The target was a transposase from Latilactobacillus curvatus, and the sequence used may represent a single domain of the protein. Its binding site was formed by several helices and the loops beside them, and presented a mixture of small polar, basic and aromatic side chains.

Target sequence: MTKYSKTSKIKVVQDYLTSPLGYKLIARKYGIKSNSLVVSWVQRYKAFGPKGLDVLSPEKTFDGSFKMNVLKWMKTNKASYPRTALHFNISNVGTIWQWQHIWETEGADALYRSK

Starting sequence of the 80-residue helical minibinder: SPADEVKELLDNASKYTKDELAEEILATGYVDDVVDKMKSEDTLAAFMEKLFEEWYKKDPSLGPVAGEIYNVMLTLFEDQ

In silico complex, binder last:
């Protein structure tokens, strides 16, 4: 139920990646109301290539013990989310933030079952 | 308003896949408006912590959606 076709999303993303234009100018160029939408498409494309722009795009999954190791390392080192993401080669900082909130609100079992 | 549109989307979250829901929320312009008002990364992080708690309490399956929204907010904030 999206307004934009996969082909149009790919065109927007590739223009962003190959030009000096920022997100705001790219969005304006293609008549896209929301800059954040363009950001999302670029992030998905970087993570999964063209498949990330499908309605049913792939999701990365992580072993529960890995998620706990990431969170423990972050706490022990008093590291920021970006520093932690870099250390573990995690491309999406929001993934770590999500894991921490699941662990804090639902406990370790919920974190192990989460994706 | 974008905030009202997001509330309605969340109230009907079961009608969407996670990717569809994230895309619909972003399309409202809500995230753009929030980022425009933020003065610091710390303020943005505090806002996102509250948002996650509200969404997750309503529906735990919204965790991945909130995570994507957070990453988009950080990226857009840094681009300003």
């Amino acid at each position: 139920m999206t307004k934009y076709s996969k082909t149009s999303k790919i065109k927007v993303v590739q223009d962003y990646l190959t030009s000096p234009l920022g997100y705001k100018l790219i969005a304006r160029k293609y008549g896209i109301k929301s800059n954040s939408l363009v950001v999302s498409w670029v992030q998905r494309y970087k993570a999964f290539g063209p498949k990330g722009l499908d309605v049913l795009s792939p999701e990365k999954t992580f072993d529960g013990s890995f998620k706990m190791n990431v969170l423990k390392w972050m706490k022990t080192n008093k590291a920021s989310y970006p520093r932690t993401a870099l250390h573990f080669n995690i491309s999406n900082v929001g993934t770590i933030w999500q894991w921490q909130h699941i662990w804090e609100t639902e406990g370790a079992d919920a974190l192990y079952r989460s994706k | 308003s974008p905030a009202d549109e997001v509330k309605e989307l969340l109230d009907n979250a079961s009608k969407y896949t996670k990717d569809e829901l994230a895309e619909e929320i972003l399309a409202t312009g809500y995230v753009d408006d929030v980022v425009d008002k933020m003065k610091s990364e710390d303020t943005l992080a505090a806002f996102m912590e509250k948002l996650f708690e509200e969404w997750y309490k309503k529906d735990p399956s919204l965790g991945p959606v909130a995570g994507e929204i957070y990453n988009v907010m950080l990226t857009l904030f840094e681009d300003q």

All structures and all differences in binding came from computation, not from measurement. Each trial altered the best design so far, called the parent sequence, and was compared with it. Changes were carried forward only when predicted binding improved.

The first trial changed binder Glu23 to Tyr, Phe52 to Glu and Asp79 to Met, and the variant was predicted to bind far worse. In the parent sequence, Glu23 formed a salt bridge with target Lys9, Phe52 lay against target Trp97 and His101, and Asp79 touched the target's Tyr23. The variant could not be placed reliably on the target. Losing a charge pair and replacing an aromatic contact with a carboxylate were both plausible causes, but their effects could not be separated.

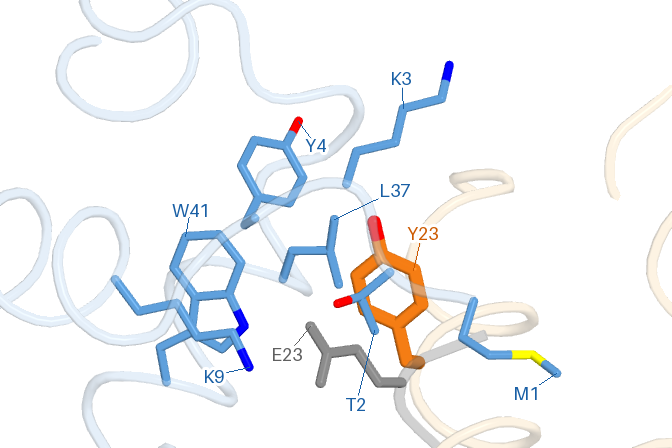
Binder Glu23 to Tyr near target Thr2, Lys9, Leu37 and Trp41, with the old side chain in gray, the new one in orange and target residues in blue. In every panel, a dashed line is a polar contact in that particular model; the text counts only contacts that most of the models share.

Changing binder Leu76 to Glu left predicted binding about the same. The leucine, in helix 5, rested on target Ser36, whereas the glutamate only grazed Asn35, Ser36 and Val39. A hydrophobic side chain therefore seemed dispensable here.

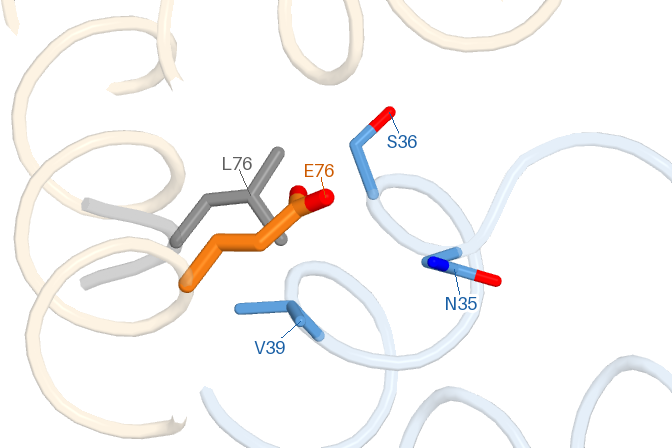
Binder Leu76 to Glu, beside target Asn35, Ser36 and Val39.

Together, binder Val31 to Thr, Asp32 to Ser and Tyr56 to Lys gave a far poorer predicted binder. Val31 had touched target Ser36, and Tyr56 had met target Ile102 and Glu106. Asp32 had hydrogen-bonded to target Ser34 and Ser36 and to the backbone of Asn35 and Ser36. A carboxylate suits the exposed amides at the start of a helix, and a short, neutral serine may have been a weak substitute. This remained an inference, since the changes came together and the variant's position on the target was uncertain.

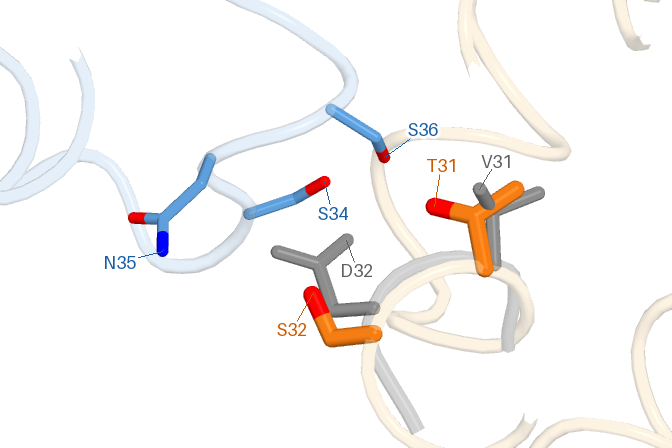
Binder Asp32 to Ser and Val31 to Thr, overlaid on the parent's pose near target Ser34, Asn35 and Ser36.

With binder Asn71 changed to Ser, the design was predicted to bind better, and it became the parent sequence. Both residues hydrogen-bonded to target Gln43 through side chain and backbone, but serine also made a hydrogen bond to target Asn92, which asparagine had simply leaned against. The compact hydroxyl probably fitted more easily between these target amides.

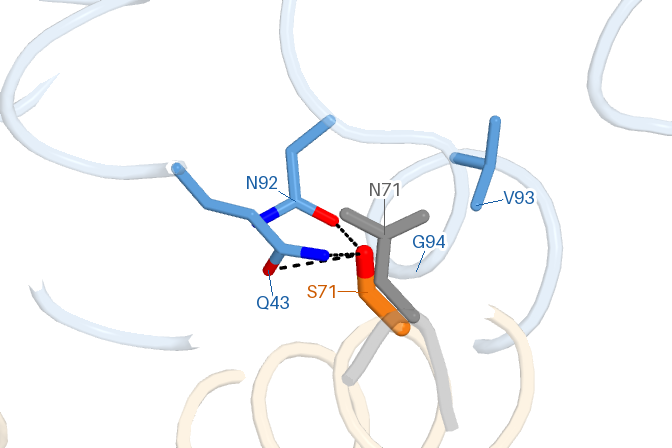
Binder Asn71 to Ser, with target Gln43, Asn92, Val93 and Gly94.

Binder Ala66 to Trp made no appreciable difference to predicted binding. The large ring reached target Trp97, which alanine had only brushed, while binder Tyr56 lost contact with target Glu106 and binder Asp79 with target Tyr23. The position apparently had room for bulk without any net benefit from it.

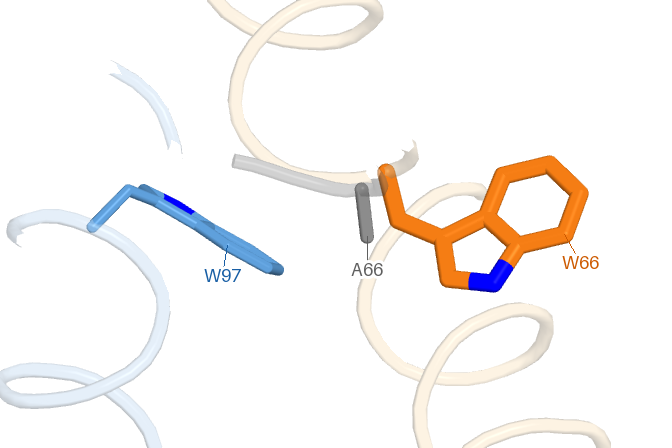
Binder Ala66 to Trp, next to target Trp97.

A trial of binder Met48 to Gly was also predicted to bind about as well as the parent sequence. Methionine's contact with target Trp97 all but disappeared. Binder Leu51 now met that ring, however, and binder Glu49 hydrogen-bonded to target His101, so neighbours in helix 4 may have compensated.

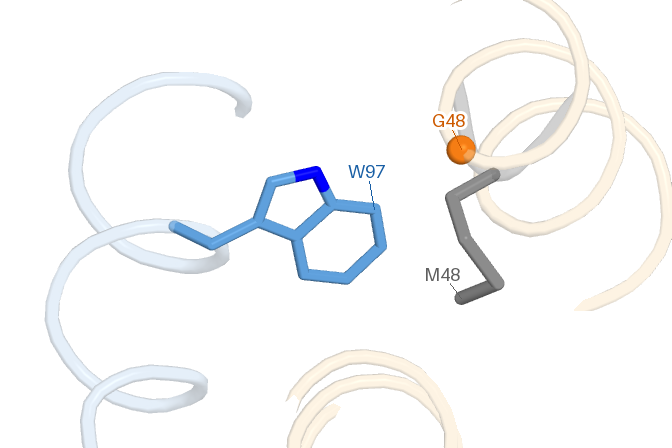
Binder Met48 to Gly, with target Trp97.

Lengthening binder Asp19 to Glu left predicted binding essentially unchanged. The backbone hydrogen bond to target Arg44 survived, but the packing against that arginine and the hydrogen bonding to target Ser57 were lost. Those contacts seemed to contribute little in this background, and Asp19 stayed in the parent sequence.

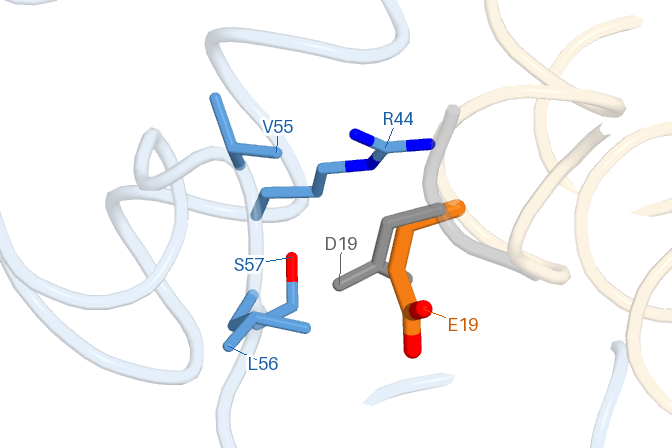
Binder Asp19 to Glu, near target Arg44, Val55, Leu56 and Ser57.

Binder Ala66 to Pro produced a much poorer predicted binder. Proline made no lasting contact with the target, but alanine's light touch on target Trp97 was little to lose. More distant interactions also vanished, including the hydrogen bond from binder Asp19 to target Ser57 and the salt bridge from binder Glu23 to target Arg44. Because tryptophan had been tolerated here, the likely problem was the backbone: proline lacks an amide hydrogen and may have distorted helix 5.

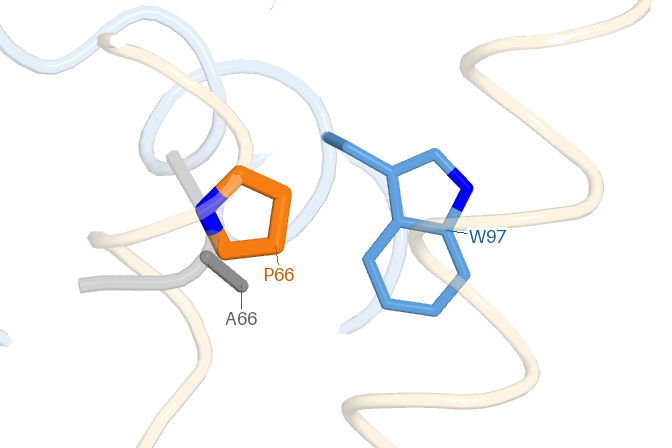
Binder Ala66 to Pro, shown with target Trp97.

Predicted binding held level when binder Phe52 was changed to Leu. Phenylalanine had spanned target Trp97 and His101, while leucine retained only the Trp97 contact. An aliphatic side chain appeared adequate for covering the tryptophan.

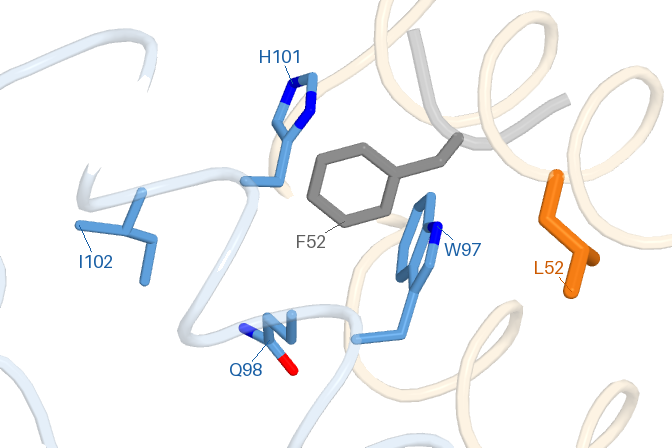
Binder Phe52 to Leu, facing target Trp97, Gln98, His101 and Ile102.

Binder Gly63 to Val gave a better predicted binder and was carried forward. Glycine had scarcely reached target Gln98, whereas valine settled against Gly94, Trp97 and Gln98. Having no side chain, target Gly94 left space on its helix, and valine plausibly filled it while burying nonpolar surface beside the tryptophan. Binder Glu49 also gained a hydrogen bond to target Trp97.

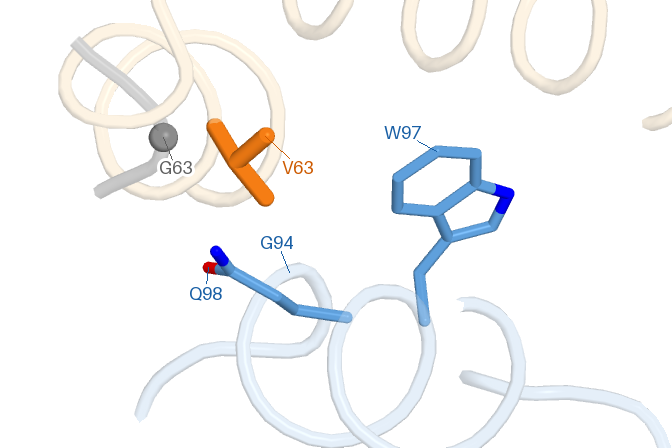
Binder Gly63 to Val, with target Gly94, Trp97 and Gln98.

The next trial combined binder Asp19 to Glu, Pro64 to Met and Leu74 to Phe. It was predicted to bind better, and all three changes entered the parent sequence. Glu19 kept the aspartate's contacts and added packing against target Leu56 and Ser57. Met64 preserved a backbone hydrogen bond to target Asn92 and laid its side chain along Asn92, Gly94 and Gln98. Phe74 extended leucine's contact with target Pro82 to Arg83 and Leu86, and binder Glu41 gained a salt bridge to target Arg83. Glu19 alone had been neutral earlier, which suggested that the broader packing from helix 5 helped, although no single change could be credited.

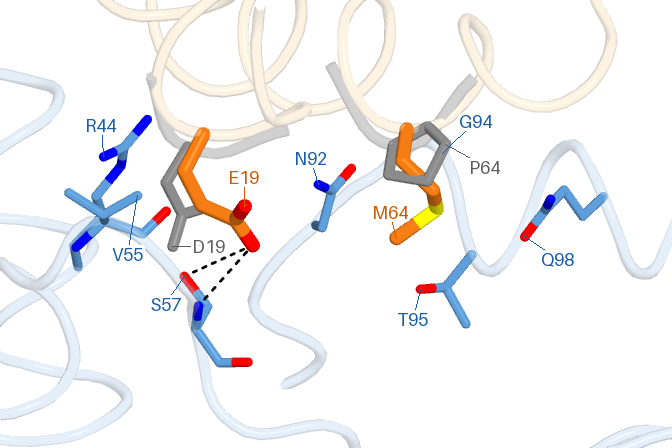
Binder Asp19 to Glu and Pro64 to Met, with target residues including Arg44, Ser57, Asn92, Gly94 and Gln98.

Reversing a charge with binder Glu49 to Arg gave neither a better nor a poorer predicted binder. Glutamate had been in only marginal contact with target Tyr81 and Trp97, and arginine found no consistent partner. The position seemed too peripheral for its charge to matter much.

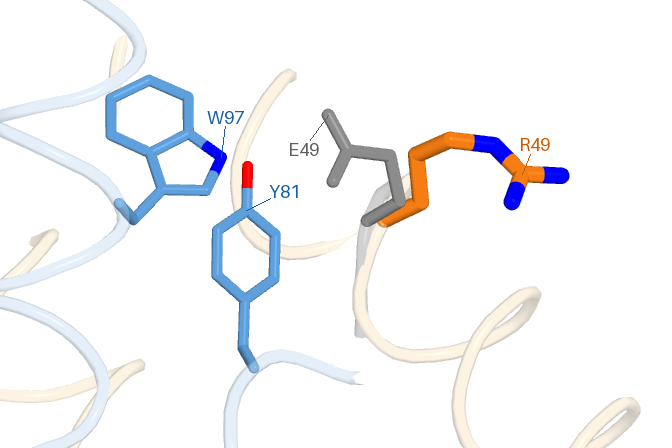
Binder Glu49 to Arg, near target Tyr81 and Trp97.

The variant carrying binder Val72 to Asn was predicted to bind worse. Valine had nestled against target Ser36, Val39 and Ser40. Asparagine gained a hydrogen bond to the backbone of Ser36 but lost the contact with Ser40. The new bond probably did not repay the cost of removing water from a polar amide in a spot that suited valine.

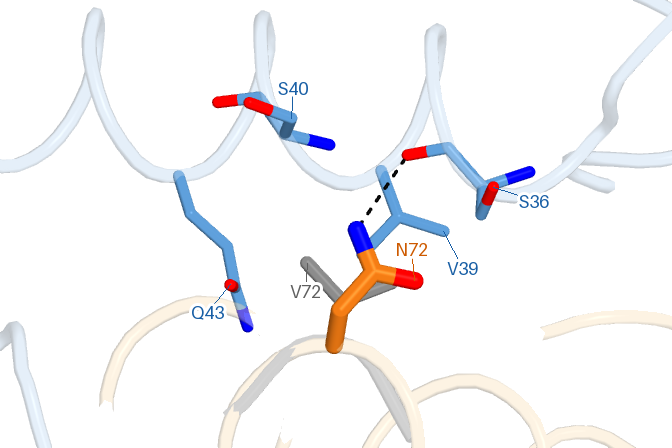
Binder Val72 to Asn, among target Ser36, Val39, Ser40 and Gln43.

Binder Leu26 to Gln had little effect on predicted binding. Glutamine still lay against target Leu37 and kept the backbone hydrogen bond to Ser34, while the one to Ser36 gave way to simple packing. Its methylene groups may have stood in for part of the leucine.

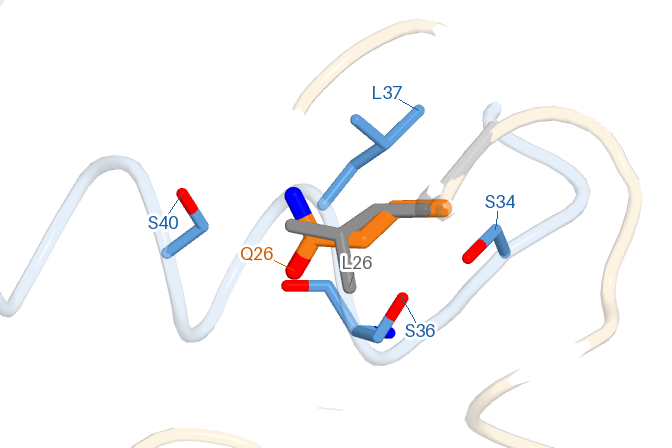
Binder Leu26 to Gln, beside target Ser34, Ser36, Leu37 and Ser40.

Enlarging binder Val63 to Phe yielded a comparable predicted binder, so valine stayed. The ring met the same target residues, Gly94, Trp97 and Gln98, and binder Met64 lost its contact with Gln98. Occupying this space seemed to matter more than adding bulk beyond that of valine.

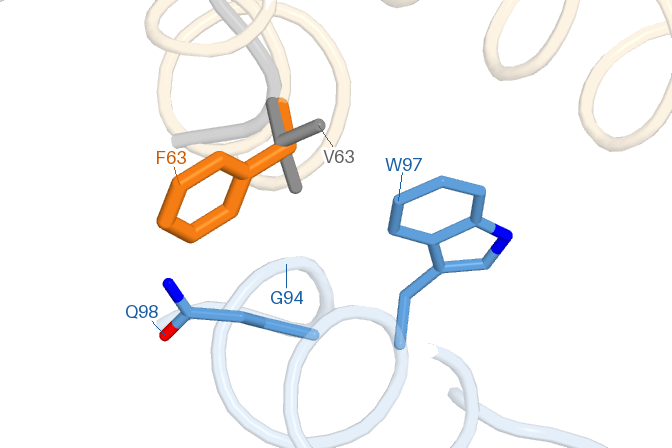
Binder Val63 to Phe, facing target Gly94, Trp97 and Gln98.

Binder Ala22 to Leu resulted in a better predicted binder and was kept. Alanine had just reached target Arg44, and leucine made only glancing contact with Ser40, Arg44 and Leu56. Nearby, binder Glu19 gave up its backbone hydrogen bond to target Arg44 and its contact with Leu56, and formed salt bridges with target Lys9 and Arg44. Binder Lys18 now touched target Leu56. Leucine's own contacts hardly explained the gain, which may have come from a shift in how helix 2 sat.

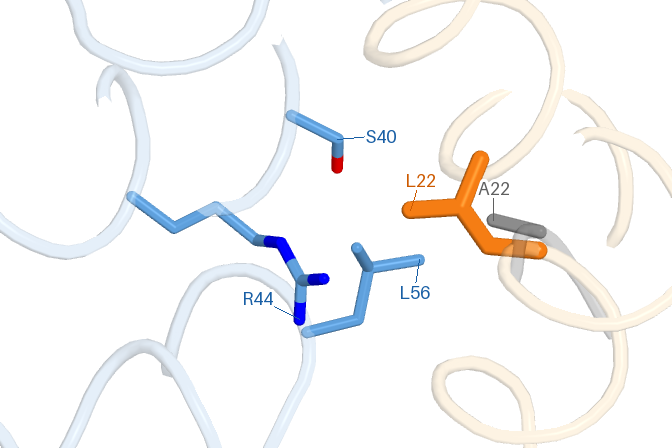
Binder Ala22 to Leu, near target Ser40, Arg44 and Leu56.

The best design of the series carried Asp19 to Glu, Ala22 to Leu, Gly63 to Val, Pro64 to Met, Asn71 to Ser and Leu74 to Phe. It was predicted to bind far better than the starting design, and its interface was modelled with confidence.

Final sequence: SPADEVKELLDNASKYTKEELLEEILATGYVDDVVDKMKSEDTLAAFMEKLFEEWYKKDPSLVMVAGEIYSVMFTLFEDQ

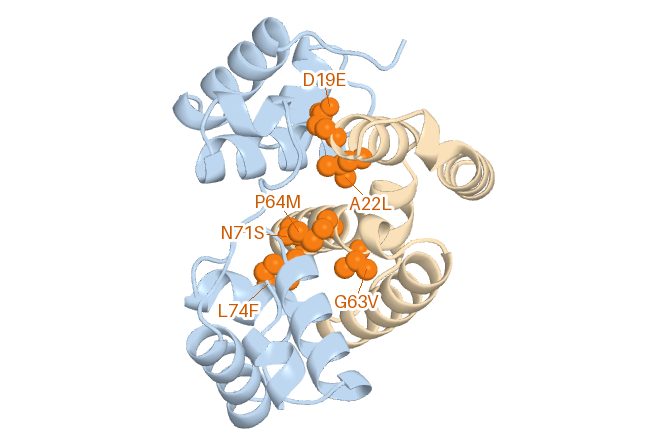
The whole final complex, with the target in pale blue, the binder in pale orange and side chains that differ from the start as orange spheres.

Overall, the predictions favored a binder whose helix 5 fitted closely against the target. That meant a hydrophobic side chain at binder position 63, either Val or Phe, over target Gly94 and Trp97, a small hydrogen-bonding Ser71 near target Gln43, and a nonpolar Val72 against target Ser36, Val39 and Ser40. Binder Met64 and Phe74 broadened this surface, though they were tested only in combination, and either Phe or Leu at binder position 52 covered target Trp97. On the polar side, the favored design paired binder Glu19 and Glu23 with target Lys9 and Arg44, had Leu at position 22, and placed binder Asp32 at the target helix beginning with Asn35.

The predictions argued against proline at binder position 66 and a polar amide at position 72. They also disfavored the combined changes that removed Glu23, Phe52 and Asp79, or Val31, Asp32 and Tyr56, without showing which loss mattered most. Binder positions 26, 48, 49 and 76 tolerated the substitutions tried, and large aromatic rings at 63 or 66 brought no further predicted gain.